The target is an AMP-binding enzyme C-terminal domain-containing protein from Botrytis, possibly represented here by a single domain.

Target sequence: MERIIAAHPEVAAVLFVGTRRPKGALLVELRNRSEDKDVFLESLWPLVEEENKPVPYIARITRYMILITDEAIPMARSVKGTIERRGTVRLYEQKLDVLSAVHA

Starting binder sequence: SEEEKKERKIKKVKKLIKIVKFMKKLLDEGVDWKEIIAYLLNYINPEGPYAEAFKVLKKAAEKAQKDPDNKKVVKKALNKIEKVLKKLLKELEQ

All structures and outcomes described here come from computation, not from experiment.

Each candidate is compared with its parent, the best design so far. The first, K34M+E35V+A38M+L41Q, alters the binder's second helix. Lys34 rests on target Val102, and Glu35 and Ala38 on target Tyr64. Binder Leu41 lies against target Val98 and Leu99, while its backbone hydrogen-bonds to target Lys95. The candidate is predicted to bind far more loosely, and no reliable complex emerges. A polar glutamine may suit that hydrophobic patch poorly, although no mutation can be singled out.

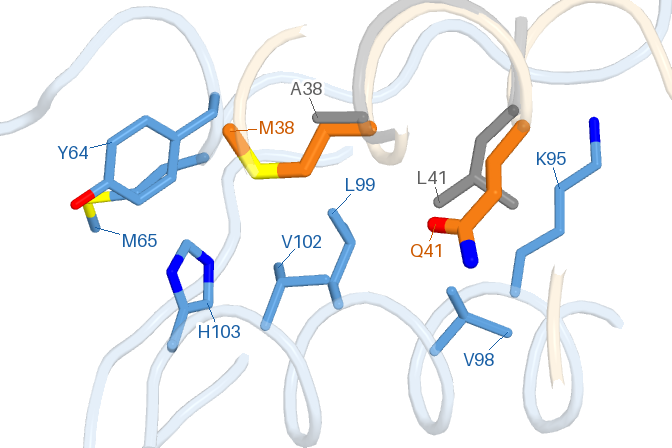
A38M and L41Q overlaid on the parent's pose near target Tyr64, Val98 and Leu99, with old side chains gray, new ones orange and target residues blue. These views use one predicted model apiece and draw its polar contacts as dashes; only those that persist from model to model count as bonds in the text.

K58I replaces a third-helix lysine that leans on target Val98. Relative to the parent, it weakens the predicted interaction, and the binder's placement becomes uncertain. Lysine's long, flexible chain may reach the valine in a way that short, branched isoleucine cannot.

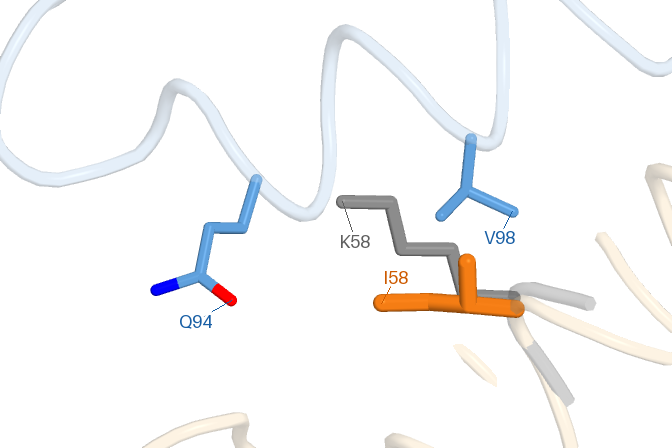
K58I with target Gln94 and Val98.

K34L+N42Q+I44M+N45M extends into the loop after the second helix. Binder Lys34 contacts target Val102, and Ile44 grazes target Lys95. Asn42 hydrogen-bonds to target Lys37 through its own backbone and also to the backbone of target Ile68, while Asn45 bonds to target Asp70 and Lys95. This variant ranks far lower for predicted binding and has no dependable pose. Methionine cannot reproduce Asn45's side-chain bonds, and glutamine may overreach at position 42.

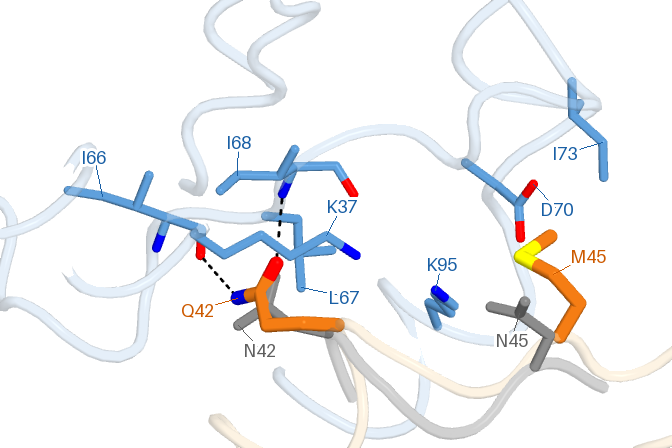
N42Q and N45M with target Lys37, Ile68, Asp70 and Lys95.

A61P changes a third-helix alanine in marginal contact with target Val98, Ala101 and Val102. The candidate is expected to bind about as tightly as the parent, which is retained. Proline settles against Ala101 and Val102, and binder Leu41 reaches target Leu67. Binder Gln65 gains hydrogen bonds to the backbone of Ala101 and Val102 but stops packing against target Ala104. These gains may be offset by that loss and by proline's strain on a helix.

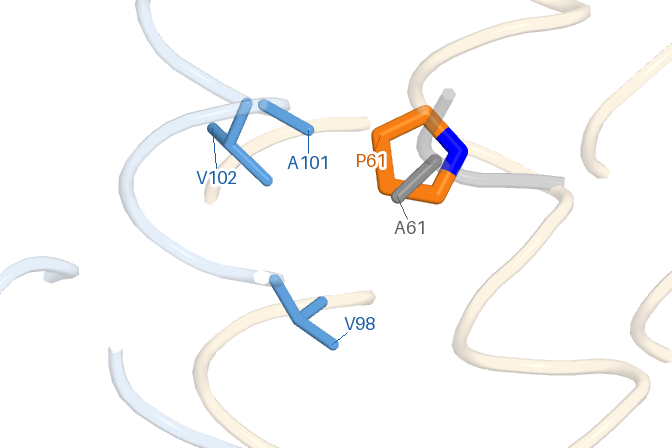
A61P with target Val98, Ala101 and Val102.

K34R+P46S+F54I+A61L involves binder Lys34 and Ala61, both near target Val102, together with Pro46 and Phe54, which lie against target Gln94 and Lys95. Phe54 also covers target Val98. The mutations make the computed interaction weaker, leaving the binding mode unresolved. Losing both the rigid proline and the broad aromatic ring could loosen the fit along this target helix.

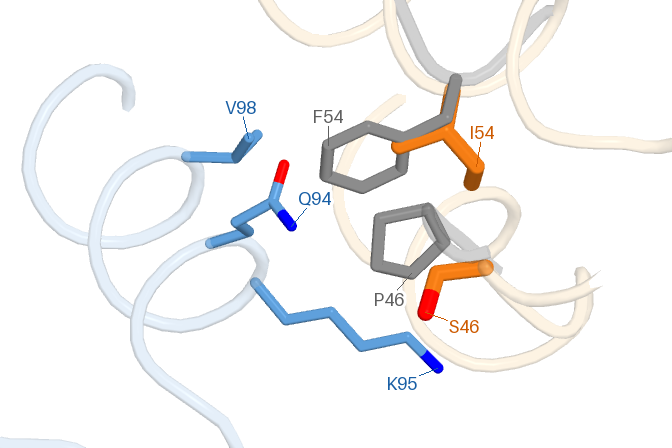
F54I and P46S overlaid on the parent's pose near target Gln94, Lys95 and Val98.

In A38K+N42L+P46I+A61F, the binder gives up Ala38 on target Tyr64, Asn42 at target Lys37 and Ile68, Pro46 on target Gln94 and Lys95, and the lightly engaged Ala61. Against the parent, its predicted binding ranks far lower, with no credible arrangement of the chains. Leucine has no polar group for the Ile68 backbone, and large residues replacing the alanines may crowd the interface.

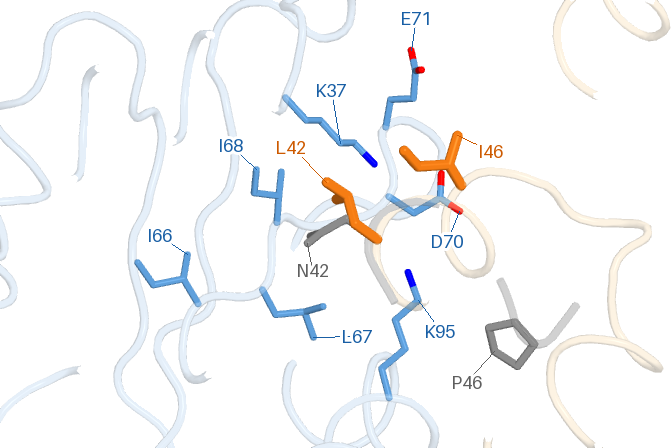
N42L and P46I overlaid on the parent's pose near target Lys37, Ile68 and Lys95.

N42S+P46R+F54W+E62D again alters binder Asn42, bonded to target Ile68, and the Pro46 and Phe54 pair on target Gln94 and Lys95. Glu62 only brushes target Ala101. Modelled binding is much looser, and the complex is poorly defined. Serine may be too short to reach Ile68, while arginine would bring positive charge near Lys95.

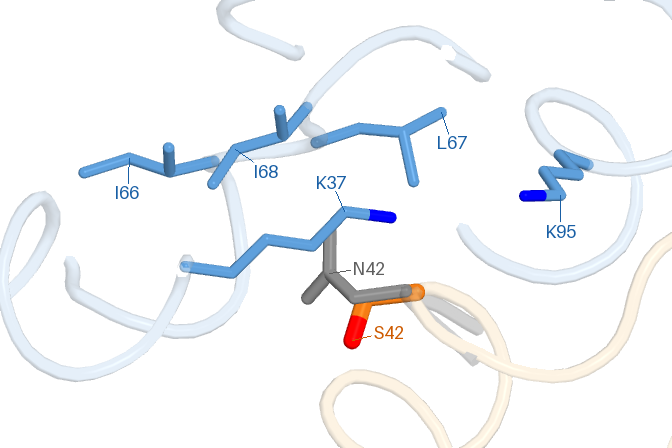
N42S overlaid on the parent's pose near target Lys37, Ile66 and Ile68.

W33V+E35W+L41W+N42V reshapes the second helix, where Trp33 meets target Val102, Glu35 meets Tyr64, Leu41 meets Val98 and Leu99, and Asn42 bonds to Ile68. The predicted interaction becomes far weaker, and no trustworthy pose is found. Plausibly, valine is too small at 33 and too nonpolar at 42, and tryptophan too large at 41, but these effects cannot be separated.

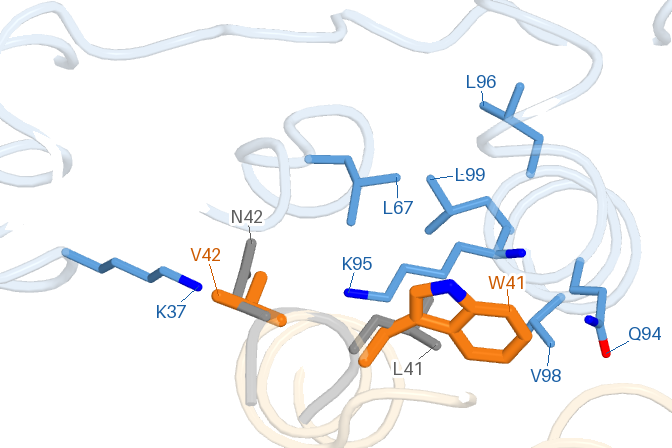
N42V and L41W overlaid on the parent's pose near target Lys37, Val98 and Leu99.

E47D shortens a binder loop residue that has no persistent contact with the target. It ranks about level for predicted binding, so the parent stays. The aspartate just skims target Gln94, and keeping the same charge at a peripheral position probably changes little.

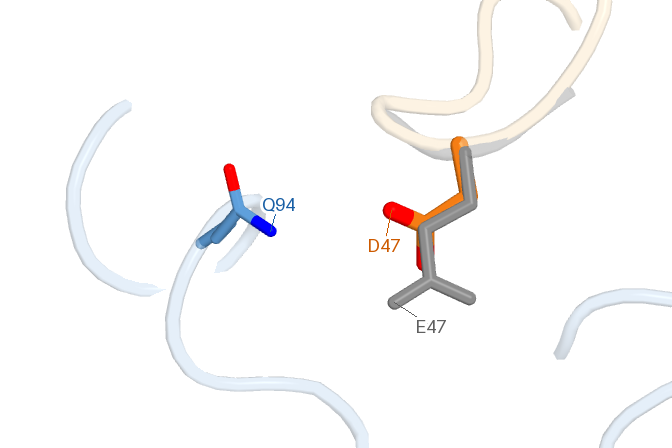
E47D with target Gln94.

A38S+L41P+E62P+Q65M replaces binder Ala38 on target Tyr64, Leu41 on target Val98 and Leu99, and Glu62 near target Ala101. It also replaces Gln65, which rests on target Ala104 and hydrogen-bonds to its backbone. The candidate is expected to bind much more loosely and cannot be placed with confidence. The prolines may distort both contact helices, obscuring any effect of the other mutations.

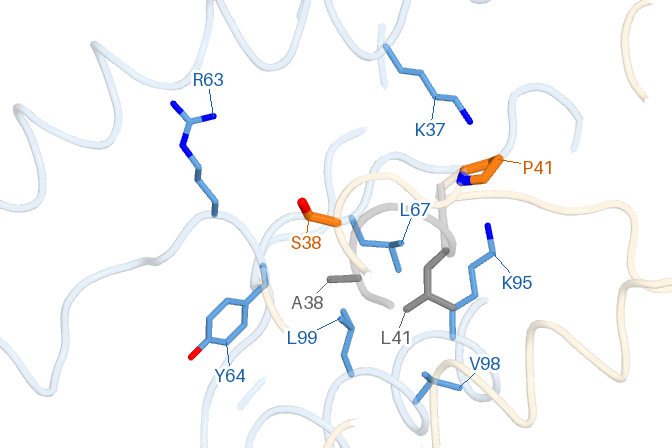
L41P and A38S overlaid on the parent's pose near target Tyr64, Val98 and Leu99.

L41Y changes only the binder leucine seated against target Val98 and Leu99. It greatly weakens the predicted interaction, and the pose is no longer reliable. Every other replacement tried here so far also belongs to a poorer candidate, suggesting a site matched to leucine's shape as well as its hydrophobicity.

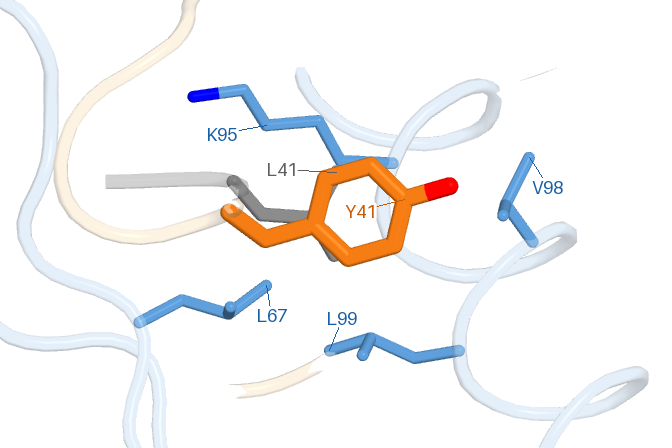
L41Y with target Leu67, Lys95, Val98 and Leu99.

Y43L+N45R+A61P+Q65D alters Ala61, close to target Ala101, and the binder's hydrogen-bonding Tyr43, Asn45 and Gln65. Their respective target partners are Asp38, the Asp70 and Lys95 pair, and Ala104. The variant ranks below the parent for computed binding, without a well-defined complex. Since A61P alone is roughly neutral, the disturbed polar contacts are the likelier cause.

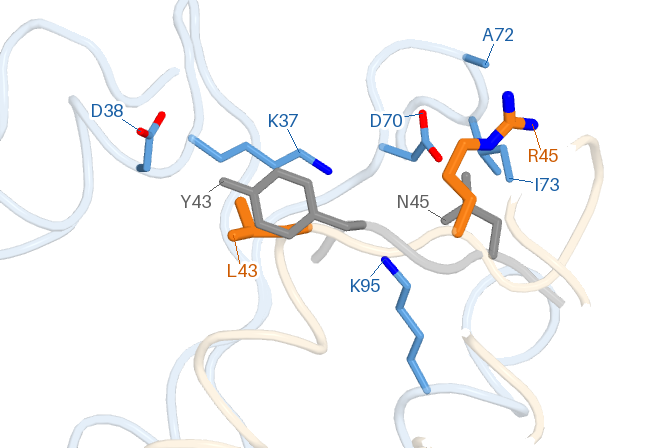
N45R and Y43L with target Asp38, Asp70 and Lys95.

F22R substitutes a phenylalanine in the binder's first helix that makes no lasting target contact. The candidate is predicted to bind more tightly and becomes the new parent. Arg22 forms a salt bridge with target Asp38. Its length and positive charge apparently let this position engage an acidic patch that phenylalanine leaves unused.

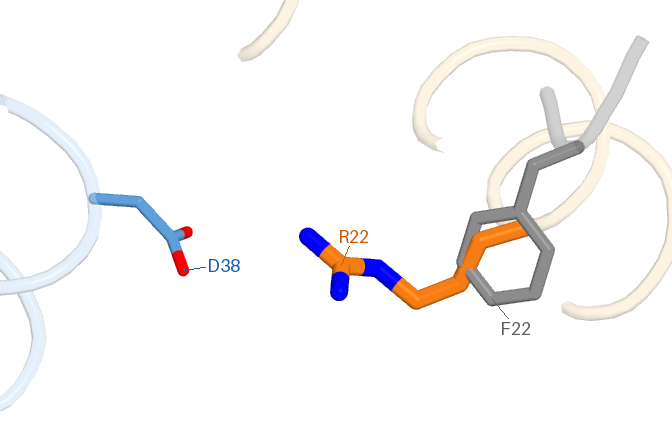
F22R with target Asp38.

K15R+I44R+P46E+A61I starts from this parent, in which first-helix Lys15 forms a salt bridge with target Asp36. Binder Ile44 and Pro46 adjoin target Lys95, and Ala61 lightly meets target Val98, Ala101 and Val102. The modelled interaction is far weaker, with no convincing pose. K15R preserves charge, so the new charges and lost proline in the loop are plausible, though unproven, causes.

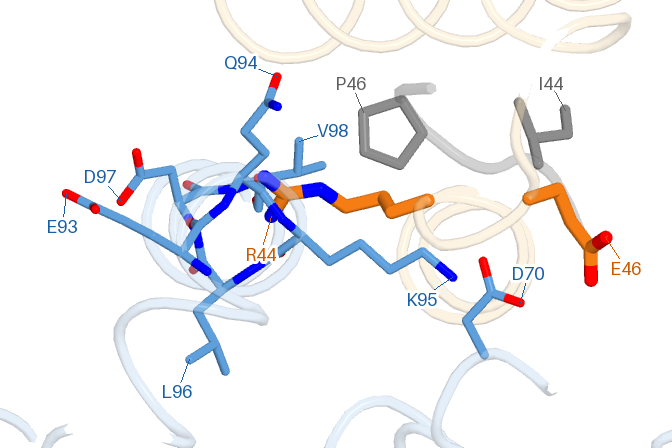
P46E and I44R overlaid on the parent's pose near target Asp70, Gln94 and Lys95.

K15Q+L41M+N42K+K58M changes the binder residues that pair with target Asp36 (Lys15), contact target Val98 (Leu41 and Lys58) and bond to target Ile68 (Asn42). Its predicted binding ranks far below the parent's, and its orientation is uncertain. Glutamine cannot keep the salt bridge, and lysine at 42 may be repelled by target Lys37.

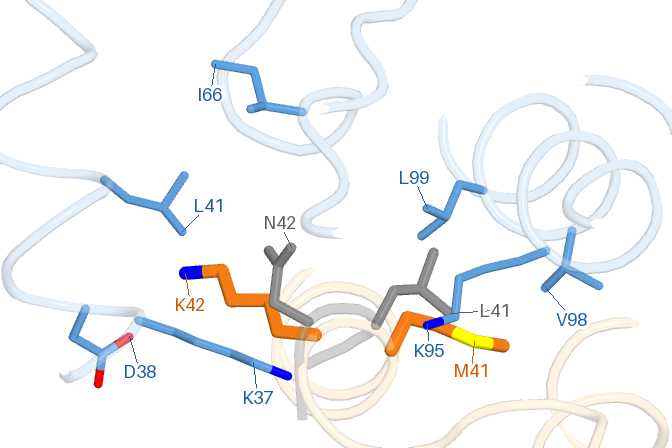
L41M and N42K with target Lys37, Lys95, Val98 and Leu99.

E35V isolates a mutation from the first candidate, at the second-helix glutamate lying against target Tyr64. It is expected to loosen binding and is not kept. Valine makes only glancing contact with the tyrosine, probably because it is too short. It also removes a negative charge near target Arg63.

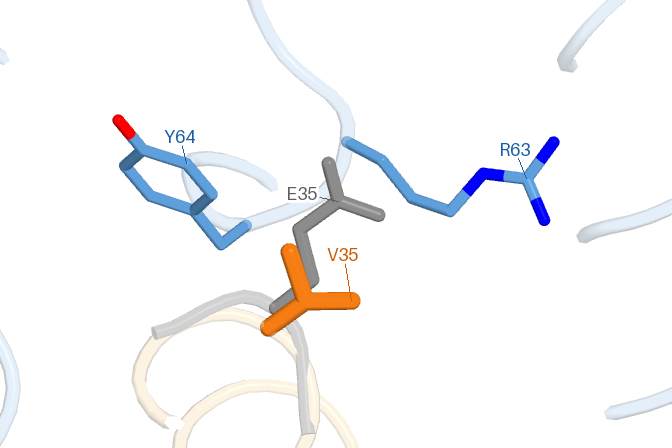
E35V with target Arg63 and Tyr64.

K34R+A38S+Y39R+N79K combines mutations in the second and fourth helices. In the parent, Lys34 contacts target Tyr64 and Val102, Ala38 rests on Tyr64, Tyr39 hydrogen-bonds to target Asp38, and Asn79 has no regular partner. The predicted interaction becomes far stronger, and all four mutations join F22R.

Arg34 keeps its packing and adds a hydrogen bond to Tyr64. Ser38 stays against that tyrosine while bonding to the backbone of target Tyr64 and Ile66. Arg39 trades the Asp38 bond for a salt bridge with target Glu42, and Lys79 remains unengaged. Binder Glu35 now pairs with target Arg63, and binder Asn42 packs against target Ile68. These additions seem to outweigh the like charges brought together, Arg39 near Arg63 and Glu35 near Glu42. No single mutation can be credited, but K34R and A38S both appear in earlier, poorer candidates, so a losing combination may conceal useful parts.

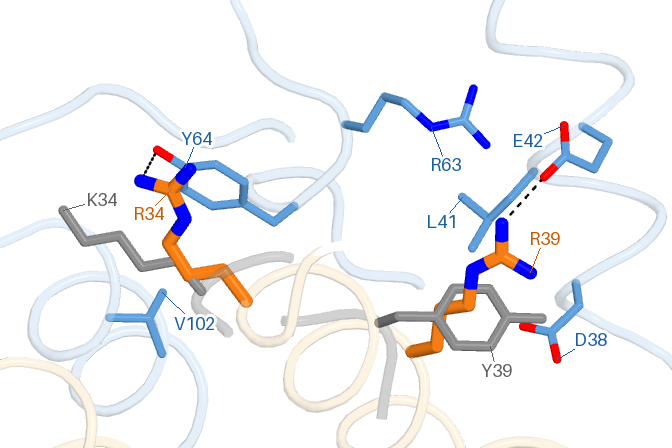
Y39R and K34R with target Asp38, Glu42, Arg63, Tyr64 and Val102.

The best design overall carries F22R+K34R+A38S+Y39R+N79K. It has a confidently modelled interface and far better predicted binding than the starting design.

Final binder sequence: SEEEKKERKIKKVKKLIKIVKRMKKLLDEGVDWREIISRLLNYINPEGPYAEAFKVLKKAAEKAQKDPDNKKVVKKALKKIEKVLKKLLKELEQ

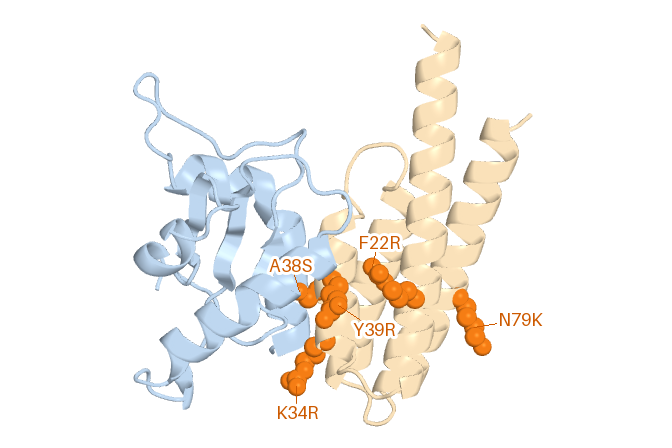
The final complex, with the target pale blue, the binder pale orange and side chains that differ from the start shown as orange spheres.

For this target, the predictions favor a closely fitted hydrophobic center. Binder Trp33, Ile37, Leu41, Phe54 and the long chain of Lys58 cover target Val98, Leu99 and Val102, with Pro46 against target Gln94. Around them, short polar side chains suit positions 38, 42 and 45, which reach the target's backbone at Tyr64, Ile66 and Ile68, along with its Asp70 and Lys95. Binder Tyr43 and Gln65 add bonds to the backbone of target Lys37 and Ala104.

Long, charged side chains are favored at the rim. Binder Arg22 pairs with target Asp36 and Asp38, Arg39 with Glu42, and Glu35 with Arg63, while Arg34 bonds to Tyr64. Of the retained mutations, only F22R is supported on its own.

The clearest things to avoid are tyrosine at binder position 41 and short, branched residues at 35 and 58. Replacing Asn42, Asn45, Pro46 or Phe54 also looks unfavorable, although that evidence comes only from combinations. Aspartate at 47 and proline at 61 are each tolerated, with no predicted gain.